The starting design is a 67-residue minibinder directed at a DUF4384 domain-containing protein from Paracoccus. The target sequence may represent one domain of that protein.

Target: MIRVLILMLLPGLAWAETRPPTGLLAVASPLPATIPFQVRAPEGQDYAIVLTDPEGARVISAYLRGGSVLRLLVPPGDHRLTVAPGPPEDWQGPEDLFGAPAATLPGPLPFRIANNRREGQSITLERAADGLRIGDRQDRTTCQIAEWSTERVTKTTPLGTELRWLDPELSTRSRPCD

Starting design: MLKKKLFYLPDGEILVVIKLPNKRSVLDILKDTLRENGLDPEDFEITSPFAEPIPGGYFFEFVLKRK

Structure prediction before any mutation:
Amino acid sequence: MIRVLILMLLPGLAWAETRPPTGLLAVASPLPATIPFQVRAPEGQDYAIVLTDPEGARVISAYLRGGSVLRLLVPPGDHRLTVAPGPPEDWQGPEDLFGAPAATLPGPLPFRIANNRREGQSITLERAADGLRIGDRQDRTTCQIAEWSTERVTKTTPLGTELRWLDPELSTRSRPCD
Amino acid sequence: MLKKKLFYLPDGEILVVIKLPNKRSVLDILKDTLRENGLDPEDFEITSPFAEPIPGGYFFEFVLKRK
Repeated sequence: MIRVLILMLLPGLAWAETRPPTGLLAVASPLPATIPFQVRAPEGQDYAIVLTDPEGARVISAYLRGGSVLRLLVPPGDHRLTVAPGPPEDWQGPEDLFGAPAATLPGPLPFRIANNRREGQSITLERAADGLRIGDRQDRTTCQIAEWSTERVTKTTPLGTELRWLDPELSTRSRPCD
Repeated sequence: MLKKKLFYLPDGEILVVIKLPNKRSVLDILKDTLRENGLDPEDFEITSPFAEPIPGGYFFEFVLKRK
């Protein structure tokens, strides 16, 4: 009752939202989010990590507590990275972030499904004189070998009759990316 | 439970996602998914098949390119 009364009686009060855990905030793309993306950033503040498409529309957004590691699966595409840093107490939610403009970093970052790989990115953000920059970037790839085969299927019925046919099968094996 | 969806990728390729309790008939379901979306399966080739286990079955992801 007290929390309801406070919300109803104080409509103009600026609420700071609860500090999110490191992790996903929202997915705005209809494409399946299956490609690895990892982000590290300096301690001392938190970060909204936003991927946008070439038109500037949000694809996926996440919260990163400074000094922790954000691990996401993201949709395929060429995404631009937009970062909004701020103290946790300034968090205003997924739309308004920390109440200050976000910066779009040089890019784009590619996220691909090709050649039996989900090809993503791992980045480390650094403070620079003019804001944040990508200080270290590495490809981050999930590898799986998937092959189509035709398998000969033979079944023996309880009466001893042999039934034979050819059946296509998808074979999968996990392998490290070399 | 069978779930299937078709998406258009930014590069014009097609992504089909299928969740199945087993691996059986996934190619037939892929062809049916294309037909249900007004596409002829004979016009496409699979460029990147993916399959992985999930709770209750398998998750399949196919990238297709028009021939």

Modelling cannot settle how this design sits on the target. Every structure and effect described here comes from comparing computed complexes, and none has been measured. Replacements are always in the binder, and the starting design serves as the first lead.

## Candidate 1

With L to R at position 27 and E to D at position 52, engagement with the target likely intensifies. The binder now adopts a defined position. R27, in its helix, lies against target W148, and D52, in its third strand, forms a salt bridge with target R118. Arginine suits an aromatic face, and aspartate holds its charge closer to the backbone than glutamate does, but their contributions cannot be separated. Both are carried forward in the current lead.

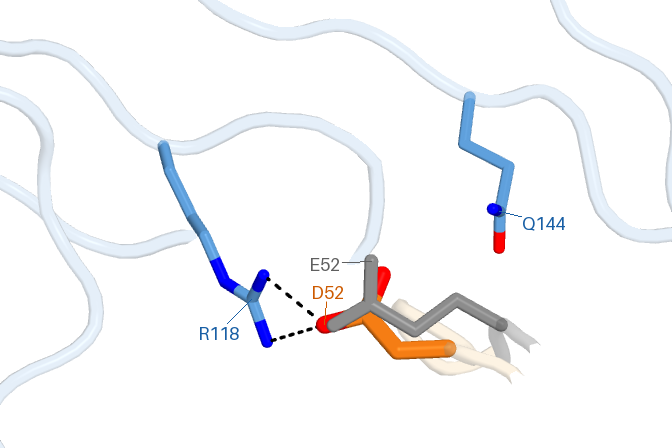
E to D at position 52 near target R118 and Q144, with the old side chain gray, the new one orange and target residues blue. Here and below, any dashes link polar atoms that lie close in one sampled model; a bond that most other predictions lack is treated as absent in the text.

## Candidate 2

The variant with L to G at position 15 and F to E at position 50, set against the current lead, is predicted to be a far weaker binder. In the lead, L15 touches target P32. F50 makes a backbone hydrogen bond with target N115 and nestles among N116, R117, R118 and T142 through Q144. The variant has no reliable placement, plausibly because it gives up two hydrophobic side chains. Neither replacement is kept.

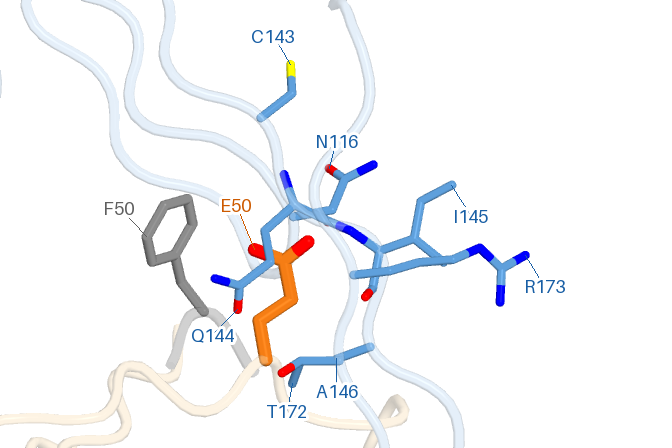
F to E at position 50, overlaid on the lead's pose, with target N116, C143 through A146, T172 and R173.

## Candidate 3

Changing L to K at position 15 and V to P at position 63 decreases predicted affinity. Besides the L15 contact, the lead has V63 resting against target I113 and A114, with a backbone hydrogen bond to N115. Proline lacks an amide hydrogen and fits strands poorly, which may help explain why the variant's position is unresolved. The lead stands.

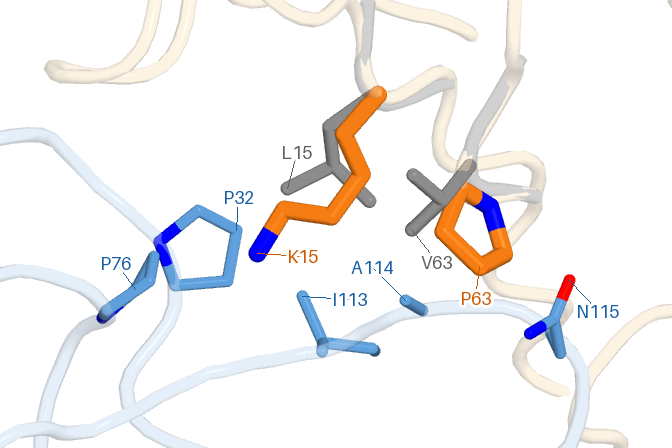
V to P at position 63 and L to K at position 15, with target P32, P76, I113, A114 and N115.

## Candidate 4

The variant with P to K at position 53 is judged to bind far worse in the model, and is dropped. P53 has no persistent contact with the target, so lost contacts do not explain why the binder fails to settle. The rigid proline may shape the strand beside D52.

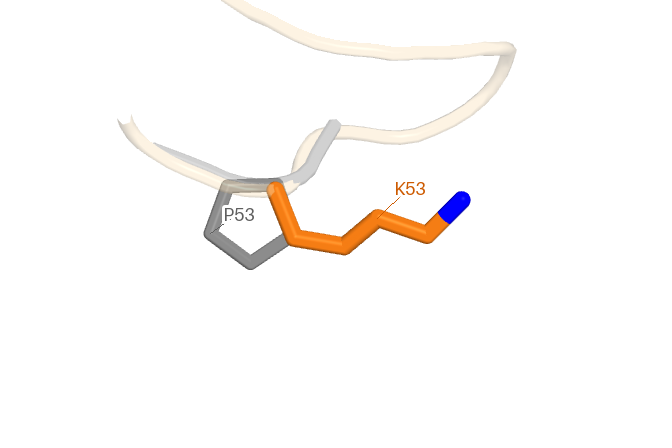
P to K at position 53, overlaid on the lead's pose, with no target residue near enough to draw.

## Candidate 5

With R to K at position 24 and D to Q at position 52, engagement likely fades sharply. In the lead, loop residue R24 forms salt bridges with target E151, D167 and E169, while D52 pairs with target R118. Lysine keeps the charge but bridges several carboxylates less readily, and glutamine is neutral. Either could account for the loss of a defined complex. Both are discarded.

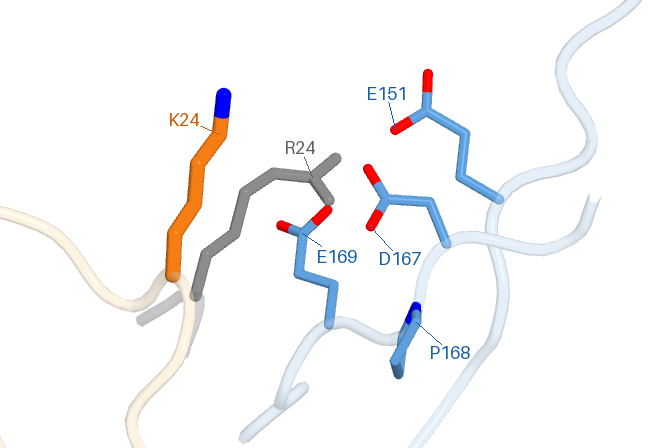
R to K at position 24, overlaid on the lead's pose, with target E151, D167, P168 and E169.

## Candidate 6

The variant with F to I at position 7 and E to F at position 61 is expected to be a weaker binder than the current lead, which stays. F7, in the first strand, covers target L31 and P32. E61, in the fourth, touches target I113, hydrogen-bonds to T34 and pairs with R118. The variant cannot be placed with certainty, perhaps because it shrinks a hydrophobic contact and removes a polar partner.

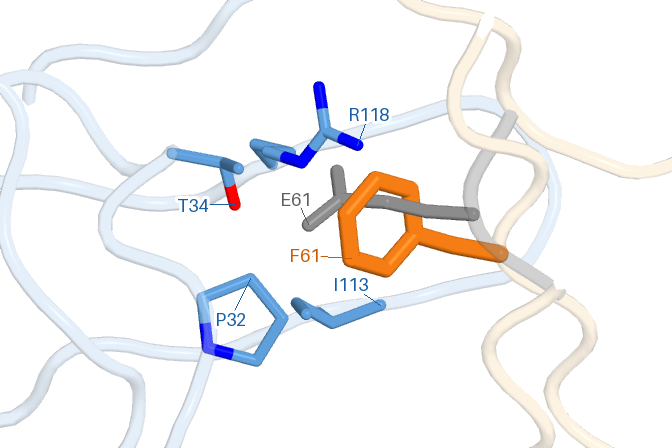
E to F at position 61, with target P32, T34, I113 and R118.

## Candidate 7

Changing P to D at position 21 lowers computed affinity and is not retained. This loop proline makes no lasting target contact, yet the variant's placement becomes uncertain. The contacts offer no explanation, although proline may steady the loop that carries R24.

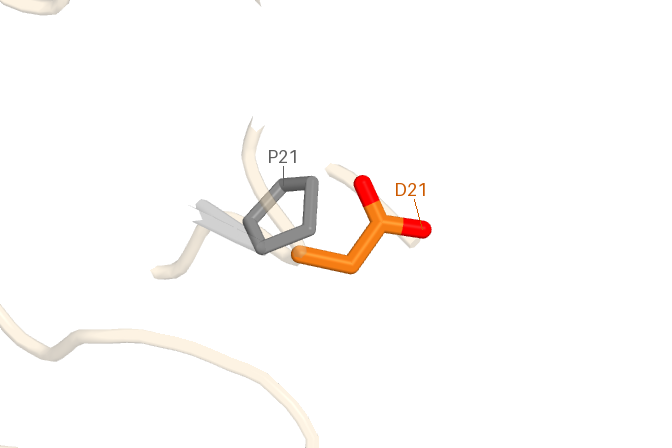
P to D at position 21, overlaid on the lead's pose, with no target residue within drawing distance.

## Candidate 8

The variant with E to K at position 61 and F to Q at position 62 has far worse predicted binding than the current lead. No dependable complex emerges. Lysine would put a positive charge where E61 pairs with target R118. F62 only grazes target N115, but may support the binder's fold. The lead keeps both original residues.

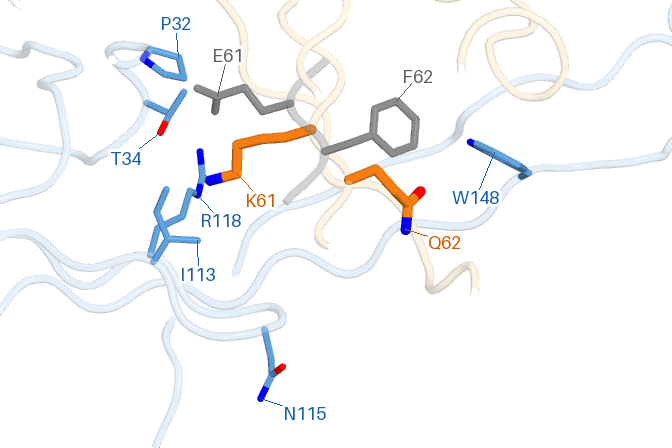
E to K at position 61 and F to Q at position 62, with target P32, T34, I113, N115, R118 and W148.

## Candidate 9

With A to M at position 51, engagement likely remains about steady. Methionine preserves alanine's backbone hydrogen bond to target Q144 and also reaches L170 and T172. Meanwhile, binder K23 loses its hydrogen bond to target T172, so gain and loss may cancel. The lead retains alanine.

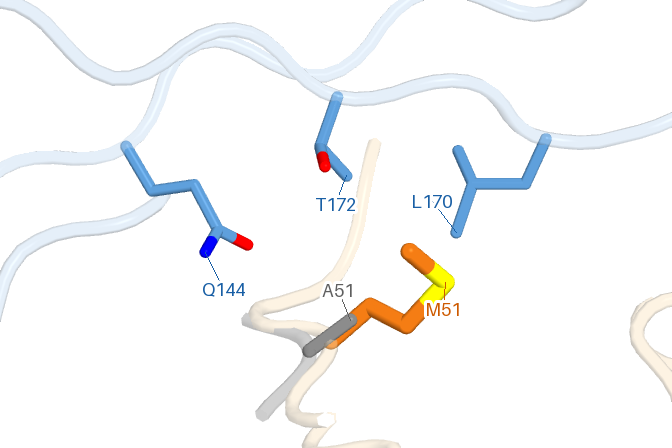
A to M at position 51, with target Q144, L170 and T172.

## Candidate 10

The variant with S to L at position 48 and P to F at position 49 is modelled as a much weaker binder and is set aside. In the lead, S48 meets target A146 and P49 meets L170. The variant finds no consistent position. Two bulkier neighbors may crowd this stretch of the third strand, though either alone could be responsible.

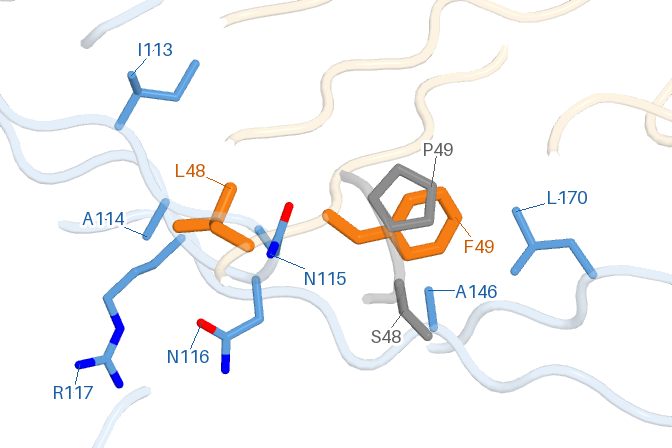
S to L at position 48 and P to F at position 49, overlaid on the lead's pose, with target I113 through R117, A146 and L170.

## Candidate 11

Changing L to F at position 9 and F to I at position 60 reduces expected affinity. L9 spans target L31 and P76, whereas F9 reaches only L31. I60 loses the contact that F60 makes with target L170. Binder F7, L15 and F59 gain contacts, but E61 lets go of target T34 and I113. Side-chain shape therefore seems to matter even among hydrophobic residues. The lead is unchanged.

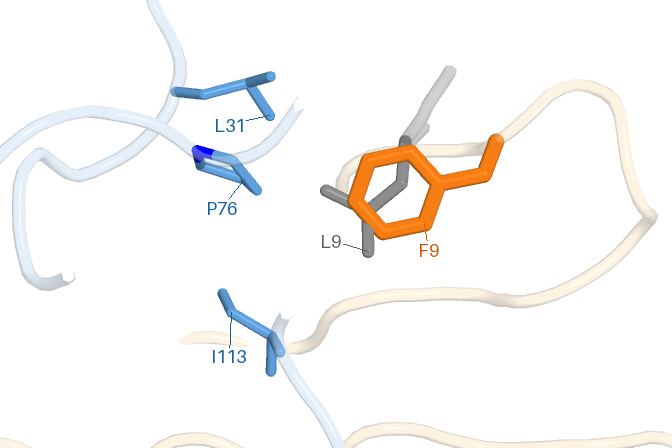
L to F at position 9, with target L31, P76 and I113.

## Candidate 12

The variant with F to V at both positions 50 and 59 is judged worse in predicted binding, and is not adopted. V50 still touches target N116 through R118, but no longer T142 through Q144. V59 loses the faint contacts of F59 with target T34 and R118. The binder shifts, with K23 leaving target L170 and T172, and R24 leaving E151. Valine may be too small to fill the space around position 50.

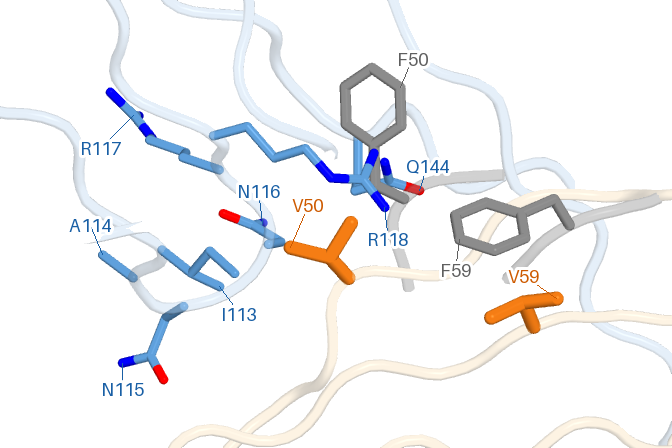
F to V at positions 50 and 59, with target I113 through R118 and Q144.

## Candidate 13

With P to M at position 49 and E to Q at position 61, engagement likely strengthens. P49 touches only target L170. M49 also reaches A146 and W148 and makes a backbone hydrogen bond to N116, which suggests that a flexible hydrophobic residue suits this site. Q61 exchanges the salt bridge with target R118 for a hydrogen bond and gives up T34 and I113.

Elsewhere, binder F7, V17 and R27 gain contacts with target P30, P32 and P168, respectively. K23 releases target L170 and T172, and R24 releases E151. Neither replacement can be credited alone, and both enter the current lead.

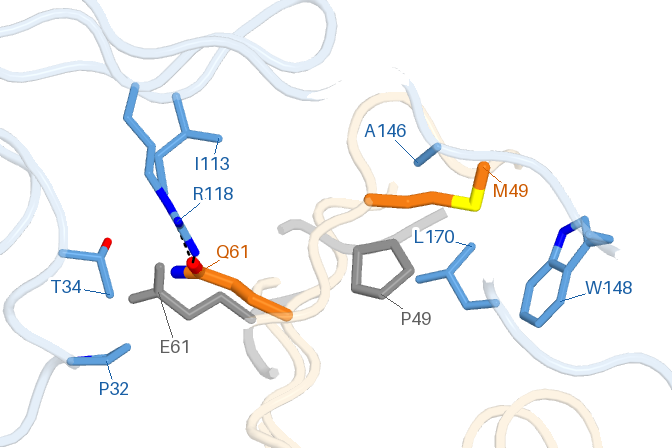
P to M at position 49 and E to Q at position 61, with target P32, T34, I113, R118, A146, W148 and L170.

## Candidate 14

The variant with only F to E at position 50, set against the current lead, is predicted to be a far weaker binder. E50 gains a salt bridge with target R118 and still touches N116 and Q144, but loses I113 and R117. Binder S25, T47 and S48 make new contacts, while S48 and Q61 lose hydrogen bonds to target N115 and R118, respectively. A charge pair apparently cannot substitute for the ring's broad surface, in keeping with candidates 2 and 12. F50 stays.

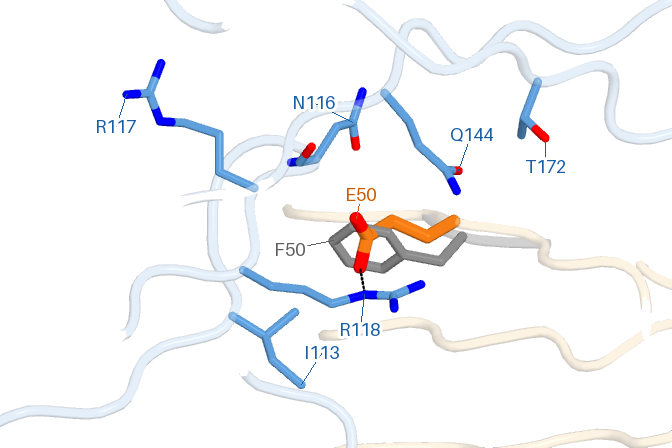
F to E at position 50, with target I113, N116, R117, R118, Q144 and T172.

## Candidate 15

Changing L to Q at position 15 increases predicted affinity. Where leucine rests against target P32, glutamine only brushes P32, P76 and I113, and binder Q61 regains contact with target T34. These small changes do not clearly explain the gain, but they suggest that position 15 need not be hydrophobic. The replacement is kept.

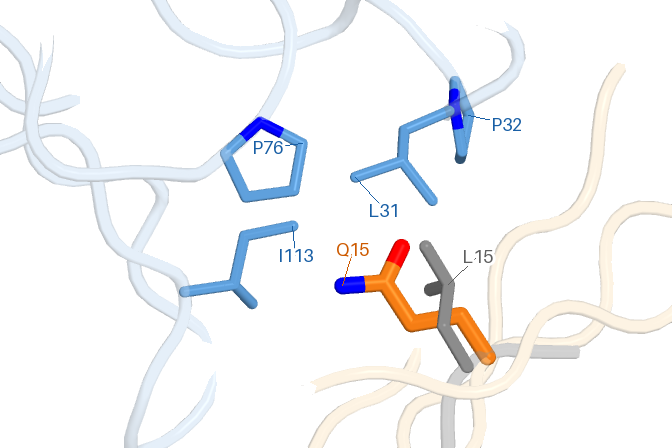
L to Q at position 15, with target L31, P32, P76 and I113.

## The resulting design

Candidate 15 is the best design overall, carrying Q15, R27, M49, D52 and Q61. It is predicted to bind far better than the starting design, through a well-defined interface.

Final design: MLKKKLFYLPDGEIQVVIKLPNKRSVRDILKDTLRENGLDPEDFEITSMFADPIPGGYFFQFVLKRK

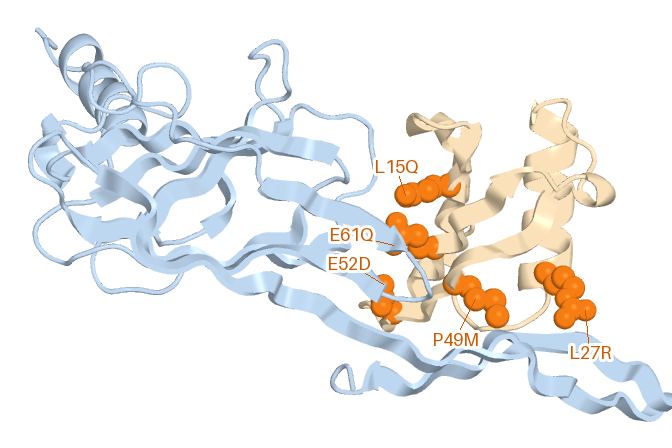
The whole final complex, with the target pale blue, the binder pale orange and side chains that differ from the start as orange spheres.

## What the target wants

The predictions favor an interface built around the binder's third strand, with S48, M49 and A51 hydrogen-bonding to target N115, N116 and Q144. Position 50 prefers a large aromatic side chain against target I113, N116 through R118, and Q144.

Two hydrophobic patches flank this center. Target W148 and L170 are covered by binder V26, R27, M49, F60 and F62. Target P30 through P32 and P76 are covered by F7, L9 and V17. Binder V63 adds a contact with target I113.

The favored polar residues are a short acid at position 52 and glutamine at 61, both facing target R118, arginine at 24 near target E151, and glutamine at 15. Many of these preferences rest on paired replacements or modelled contacts alone.

The clearest things to avoid are an acid at position 50, lysine in place of P53 and aspartate in place of P21, although neither proline holds a target contact. Paired replacements also caution against valine at 50, proline at 63, lysine or phenylalanine at 61, and enlarging positions 48 and 49 together.